Target, an oxidoreductase C-terminal domain-containing protein from Actinomycetes (possibly a single domain of it): MPYVWSDQFGLKIQVAGRTDLADEVVPLHGDGLDGGPVRGTVVGYFAGGELVAVAAFGAARYLPRYRSLVAAGAGPAAVSAVAGELRSAATR

Starting nanobody: QVQLQESGGGLVQAGGSLRLSCAASGNTSSILTMGWYRQAPGKEREFVAGILNRVTWYADSVKGRFTISRDNAKNTVYLQMNSLKPEDTAVYYCAAKEYYSTDYYWGQGTQVTVSS

The two are predicted to dock like this:
């Protein structure tokens, strides 16, 4: 399920699921979706209120938790809660 | 299964602009991400810009001057190159990576020459 695409400038890109199925794209971590720094960015992809993919840009440590949510077809509330938990752990 | 065709290269004076296009054909629904690379004479091929869905990222040497974009209806990726410098002279290659594959697809390249 997960994909790996390594960039020549040390940026590791990992994807779980299918990003092309999405009707909604939301930032989970970092600022890359909004034009900010791409390293550390995690983006969630939803279709019909279900998480169908996650993409991580130099942020591989988050992939295992989000991969499980993709496999479960998690809704926005569950994904948001995990994102919040992971942000709190990272600032510790 | 995926074919990439670049266009839009040419000769331009320093400070000028060019827009490169890369049209993807074949099984385009399998494409995860696309990007641009370049290779100057005697140098290694280097990353320029990438796009995955709505996320874009750039090499430091072009950030703020180049913009990558995608027209999903046409399966075409663009590279808008502004404020061109002689150091930008290179063959520019379009690249694509599929889901579930380690393979990259490459176009034939388009020459960009920036004169001072």
């Amino acid at each position: 399920m997960p994909y790996v695409w390594s960039d020549q400038f040390g940026l590791k890109i990992q994807v779980a699921g299918r990003t092309d199925l999405a009707d909604e794209v939301v930032p989970l971590h970092g600022d890359g979706l909004d034009g900010g720094p791409v390293r550390g960015t995690v983006v969630g992809y939803f279709a019909g209120g279900e998480l169908v993919a996650v993409a991580a840009f130099g942020a591989a440590r988050y992939l295992p938790r989000y991969r499980s949510l993709v496999a479960a077809g998690a809704g926005p509330a569950a994904v948001s809660a995990v994102a919040g938990e992971l942000r709190s752990a990272a600032t510790r | 299964q995926v074919q990439l065709q670049e266009s839009g290269g040419g000769l331009v004076q320093a400070g000028g602009s060019l827009r490169l296009s890369c049209a993807a054909s074949g099984n385009t629904s399998s494409i995860l991400t696309m990007g641009w690379y370049r290779q100057a004479p005697g140098k290694e091929r280097e990353f320029v810009a990438g796009i995955l869905n709505r996320v874009t990222w750039y090499a430091d040497s072009v950030k703020g001057r180049f913009t990558i974009s995608r027209d999903n209806a046409k399966n075409t990726v663009y590279l808008q190159m502004n404020s061109l410098k002689p150091e930008d002279t290179a063959v520019y290659y379009c690249a694509a990576k599929e889901y579930y594959s380690t393979d990259y697809y490459w176009g034939q390249g388009t020459q960009v020459t920036v004169s001072s």

The site combines strand residues such as Ile13, Val15, Tyr45 and Phe57 with loops bearing Phe9, Arg18 and Leu33. Both chains are numbered sequentially, without antibody numbering. Every structure and verdict here is a model's prediction, not a laboratory measurement.

Replacements are always in the binder. Each mutant is compared with the parent sequence, the best so far, and is carried forward only if it improves on it.

## Mutant 1

Q: Leu52 in CDR2 rests on target Phe57, Thr56 grazes Val38, and Lys97 in CDR3 grazes Val4 and Trp5. How would Leu52Phe, Thr56Ile and Lys97Leu together change the interaction?

A: They are predicted to weaken it. Phe52 reaches target Val15, Thr19 and Ala55 as well as Phe57, while Ile56 and Leu97 stay marginal. Binder Tyr99 gains Pro2 but loses its hydrogen bond to the Asp20 backbone. No single replacement can be blamed.

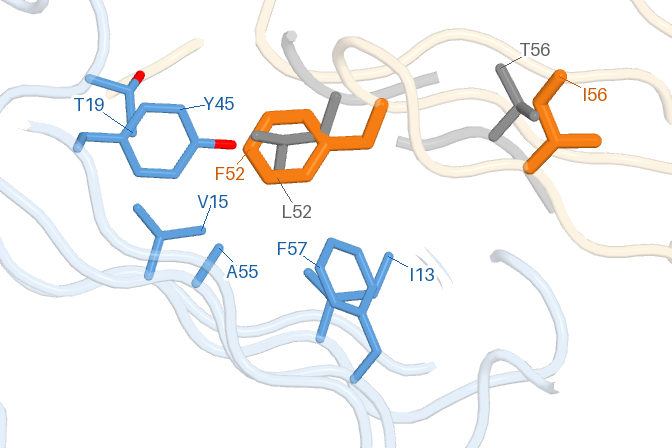
Leu52Phe and Thr56Ile near target Val15, Thr19 and Phe57, with old side chains gray, new ones orange and target residues blue. Each close-up shows one of several predicted models, with close polar atoms joined by dashes; the text counts only contacts that most of the models share.

## Mutant 2

Q: Tyr100 in CDR3 brushes target Arg18. Does Tyr100Gly leave binding unchanged?

A: Yes, roughly, in the prediction. Gly100 skims target Val4, and binder Tyr99 loses its bond to the Asp20 backbone. The ring apparently contributes little in this parent.

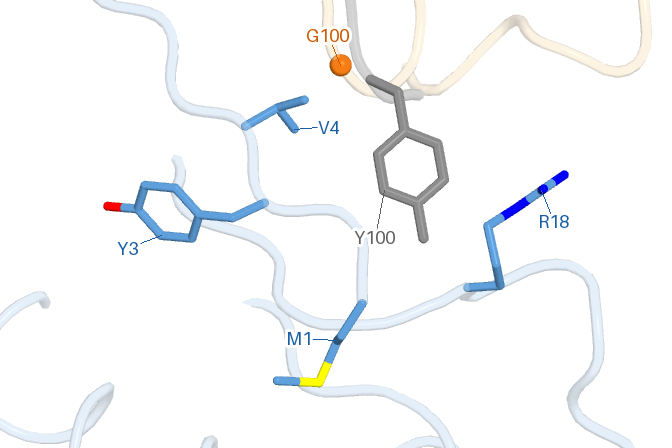
Tyr100Gly with target Val4 and Arg18.

## Mutant 3

Q: Leu52 lies against target Phe57. Is Leu52Lys beneficial, detrimental or neutral?

A: Strongly detrimental, the model predicts, and it cannot place the binder reliably. A charge probably sits poorly on this hydrophobic surface.

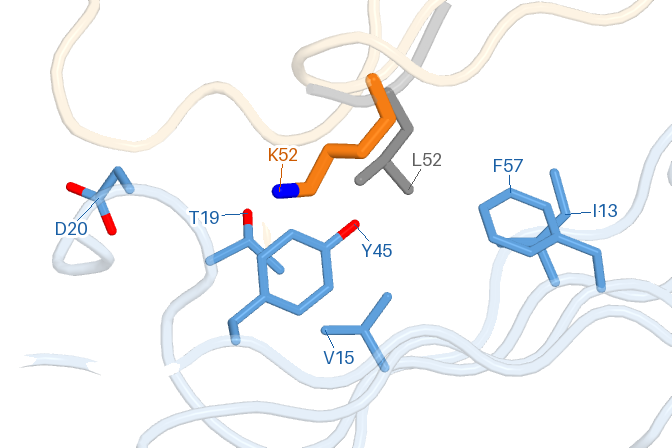
Leu52Lys overlaid on the parent's pose, with target Ile13, Val15 and Phe57.

## Mutant 4

Q: Asn53 in CDR2 contacts target Tyr45. Would Asn53Tyr make a stronger or weaker candidate?

A: Neither; it is predicted to be about equivalent. The ring keeps Tyr45 and adds target Val25, so extra contact need not bring a gain.

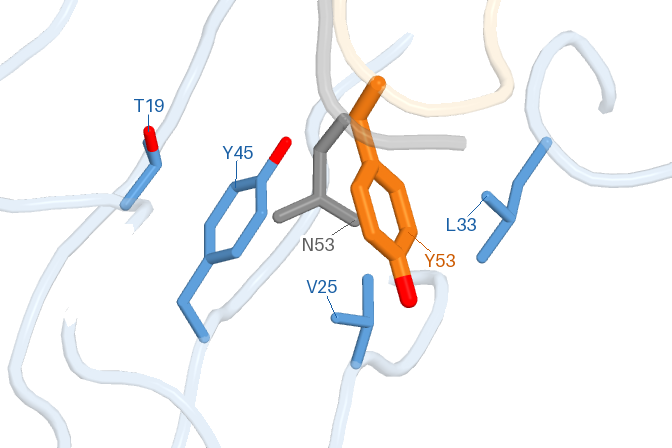
Asn53Tyr with target Val25 and Tyr45.

## Mutant 5

Q: Tyr104 in CDR3 just reaches target Ser6. How would Tyr104Arg change the interaction?

A: It is expected to weaken it greatly, leaving no dependable docking. So light a contact does not explain this; perhaps the ring supports the loop.

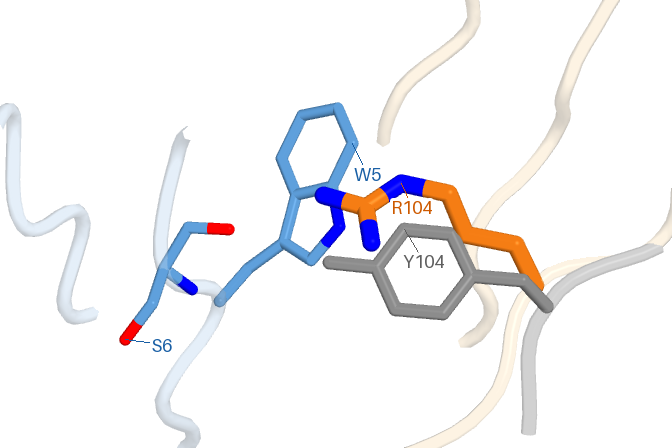
Tyr104Arg overlaid on the parent's pose, with target Trp5 and Ser6.

## Mutant 6

Q: Thr33 in CDR1 has no lasting contact, Trp57 in CDR2 covers target Leu11, Ile13, Val38 and Phe57, and Tyr104 brushes Ser6. Do Thr33Tyr, Trp57Lys and Tyr104Thr leave binding unchanged?

A: No, predicted binding falls sharply and the pose becomes uncertain. Swapping tryptophan's broad hydrophobic face for a charge is a plausible cause, but it is not isolated.

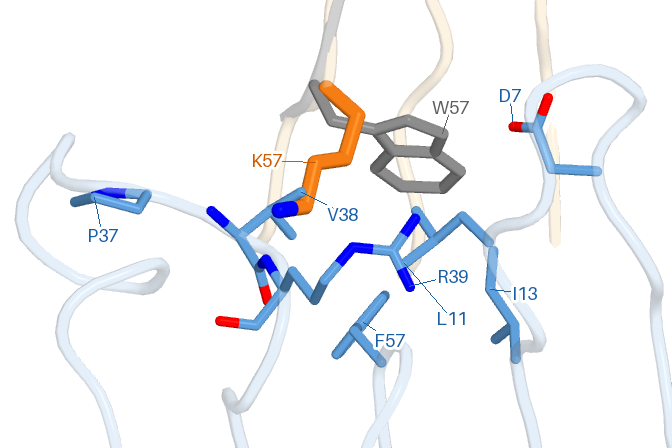
Trp57Lys overlaid on the parent's pose, with target Leu11, Ile13, Val38 and Phe57.

## Mutant 7

Q: Given Leu52's contact with target Phe57, is Leu52Ala beneficial, detrimental or neutral?

A: Severely detrimental by prediction, with no trustworthy pose. Alanine adds no charge, which suggests that this position also needs leucine's bulk.

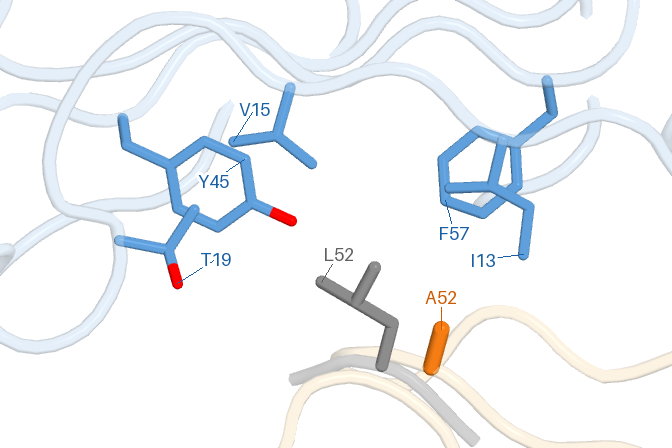
Leu52Ala with target Val15 and Phe57.

## Mutant 8

Q: Leu32 in CDR1 sits against target Val15. Would Leu32Arg make a stronger or weaker candidate?

A: Much weaker, the model suggests, and no convincing complex emerges. A long, charged side chain likely suits valine's nonpolar surroundings badly.

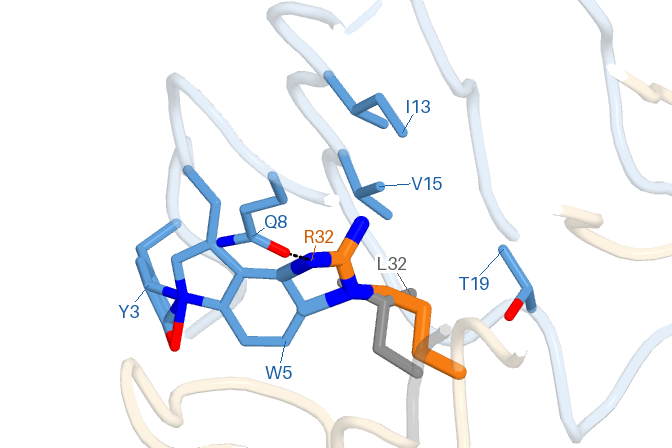
Leu32Arg with target Ile13 and Val15.

## Mutant 9

Q: Thr102 in CDR3 makes no consistent target contact. How would Thr102Pro change the interaction?

A: It is predicted to strengthen it, and this mutant becomes the parent sequence. Pro102 also stays clear of the target, and binder Arg54 loses its packing against Leu33. Contacts do not explain the gain; proline may stiffen the loop in a useful shape.

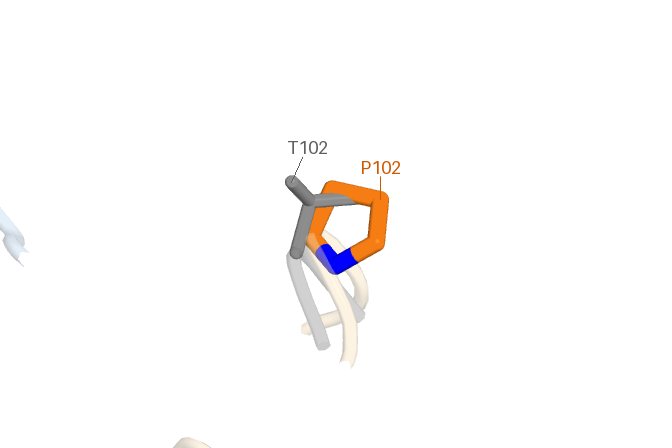
Thr102Pro, with no target residue near enough to draw.

## Mutant 10

Q: In this parent, Lys97 leans on target Phe9. Does Lys97Met leave binding unchanged?

A: No, computed binding goes down. Met97 meets target Ser6 instead, binder Leu32 loses Val4, and binder Val55 gains Leu33. Giving up Phe9 may be the cost.

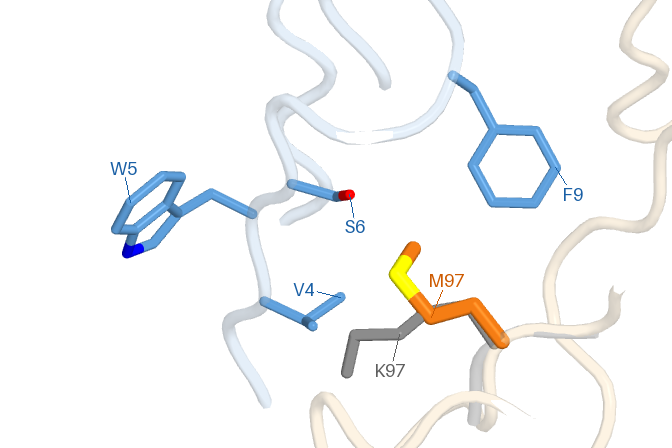
Lys97Met with target Ser6 and Phe9.

## Mutant 11

Q: Leu52 now touches target Thr19 and Phe57. Is Leu52Val beneficial, detrimental or neutral?

A: Heavily detrimental in the model. Val52 keeps only Phe57. Binder Lys97 gains Trp5, but binder Tyr37 and Ala95 lose Phe9, and binder Phe47 loses Gly10. The shorter, branched side chain may shift how the whole nanobody sits.

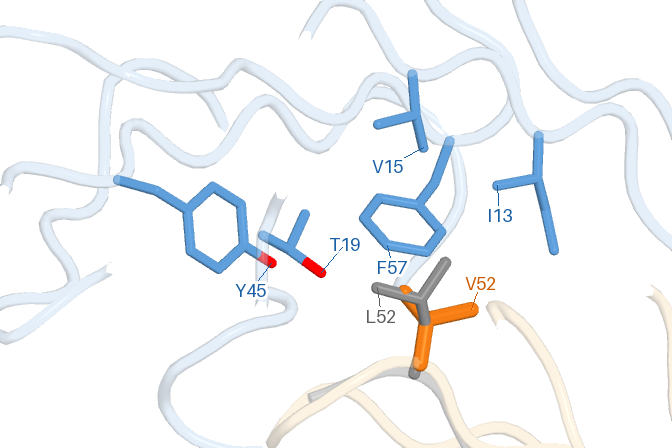
Leu52Val with target Thr19 and Phe57.

## Mutant 12

Q: Thr33 and Lys97 both contact target Phe9, and Glu98 in CDR3 grazes Val4. Would Thr33Ile, Lys97Gln and Glu98Lys make a stronger or weaker candidate?

A: Neither; predicted binding is similar. Ile33 adds target Ile13, Gln97 keeps Phe9 and hydrogen-bonds to Ser6, and Lys98 finds no stable partner. Binder Tyr37 loses a hydrogen bond to the Phe9 backbone. Gains and losses may cancel.

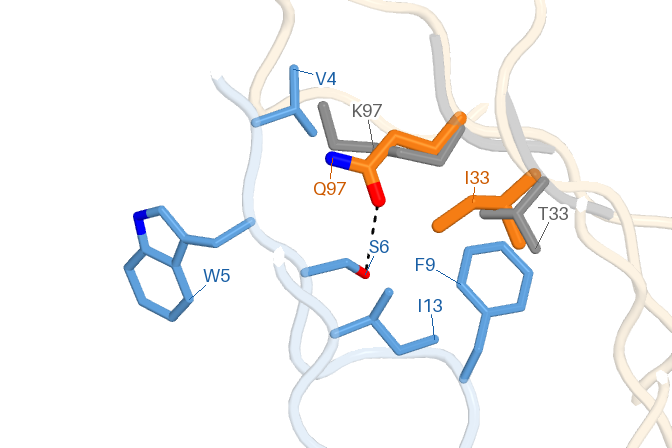
Lys97Gln and Thr33Ile with target Ser6, Phe9 and Ile13.

## Mutant 13

Q: How would Leu52Glu, replacing the leucine against target Thr19 and Phe57, change the interaction?

A: It is predicted to weaken it drastically, and the docking becomes unreliable. Neither charge is tolerated, consistent with a need for a closely fitting hydrophobic side chain.

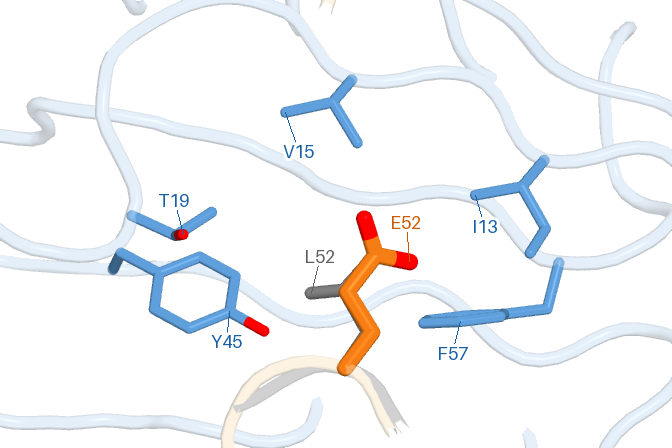
Leu52Glu overlaid on the parent's pose, with target Thr19 and Phe57.

## Mutant 14

Q: Tyr100 now rests against target Pro2. Does Tyr100Val leave binding unchanged?

A: No, modelled binding drops. Val100 holds no regular contact, and binder Tyr37 loses its hydrogen bond to the Gln8 backbone. Valine is probably too short to reach Pro2.

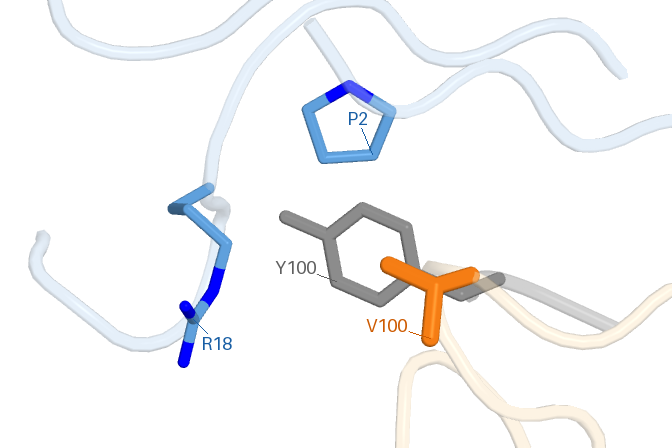
Tyr100Val with target Pro2 and Arg18.

## Mutant 15

Q: With Tyr100 against target Pro2, is Tyr100Gly beneficial, detrimental or neutral?

A: Detrimental this time, by prediction. Gly100 only skims target Val4. Binder Thr33 gains a hydrogen bond to Gln8, and binder Arg54 and Val55 gain Leu33, but binder Leu32, Tyr37 and Asn53 lose their holds on Val4, Gln8 and Thr19, respectively. The ring seems to matter once it engages Pro2.

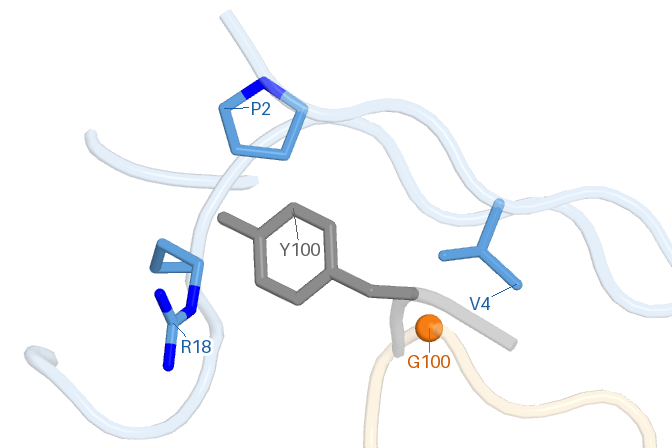
Tyr100Gly with target Pro2 and Val4.

## Mutant 16

Q: Ser30 in CDR1 has no persistent contact, Asn53 hydrogen-bonds to the target's Thr19 backbone and touches Tyr45, and Arg54 brushes Val25 and Leu33. Would Ser30Asp, Asn53Gly and Arg54Gly make a stronger or weaker candidate?

A: Stronger, the model predicts, so this becomes the parent sequence. Asp30 forms a salt bridge with target Arg18, Gly53's backbone hydrogen-bonds to Tyr45, and Gly54 grazes Leu33. Binder Leu52 gains Val15 and Val55 gains Leu33, while Tyr99 loses a bond to Asp20. Charge pairing and a more pliable CDR2 may both help, but the credit cannot be divided.

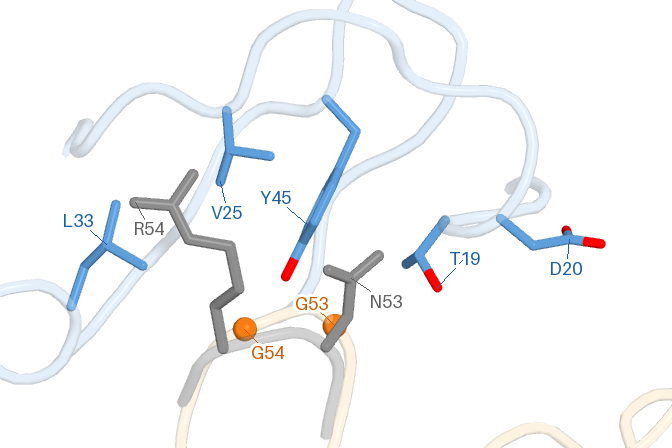
Asn53Gly and Arg54Gly with target Thr19, Leu33 and Tyr45.

## Mutant 17

Q: Thr33 contacts target Phe9. How would Thr33Ile alone change the interaction?

A: It is predicted to strengthen it, and is kept. Ile33 retains Phe9 and adds target Ile13, probably because a larger, nonpolar side chain suits both. Its companions in mutant 12 may have masked this benefit, though the parent also differed.

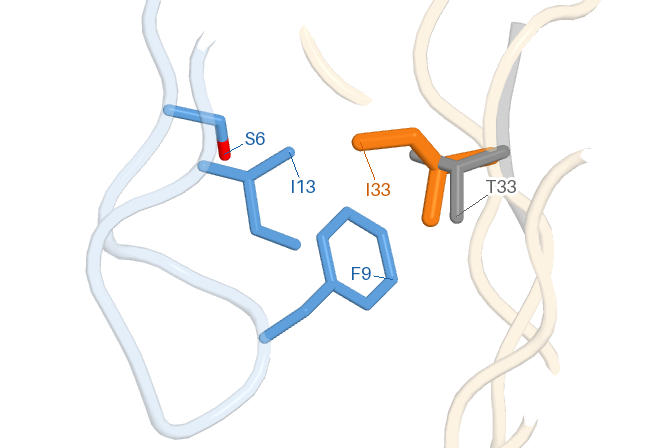
Thr33Ile with target Phe9 and Ile13.

## The resulting design

The best design carries Ser30Asp, Thr33Ile, Asn53Gly, Arg54Gly and Thr102Pro, and is predicted to be far better than the start, with a confidently modelled interface.

Final sequence: QVQLQESGGGLVQAGGSLRLSCAASGNTSDILIMGWYRQAPGKEREFVAGILGGVTWYADSVKGRFTISRDNAKNTVYLQMNSLKPEDTAVYYCAAKEYYSPDYYWGQGTQVTVSS

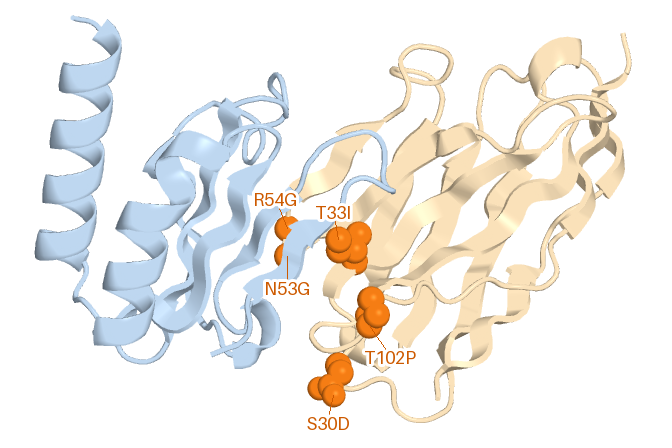
The final complex, target pale blue and binder pale orange, with side chains that differ from the start as orange spheres.

## What the target wants

The predictions favor a hydrophobic core: binder Leu32 against target Val4 and Val15, Ile33 against Phe9 and Ile13, Leu52 against Phe57, and Trp57 across Phe9, Leu11, Ile13, Val38 and Phe57. Binder Tyr37, Phe47, Ala95, Lys97 and Tyr104 also surround target Phe9.

Around that core, they favor binder Tyr99 hydrogen-bonding to target Thr19, Tyr100 against Pro2, and proline at 102. Binder Asp30, paired with target Arg18, and glycines at 53 and 54 are supported only as a set.

They disfavor charged or smaller side chains at binder position 52, arginine at 32 or 104, methionine at 97, and trimming Tyr100 once it reaches Pro2.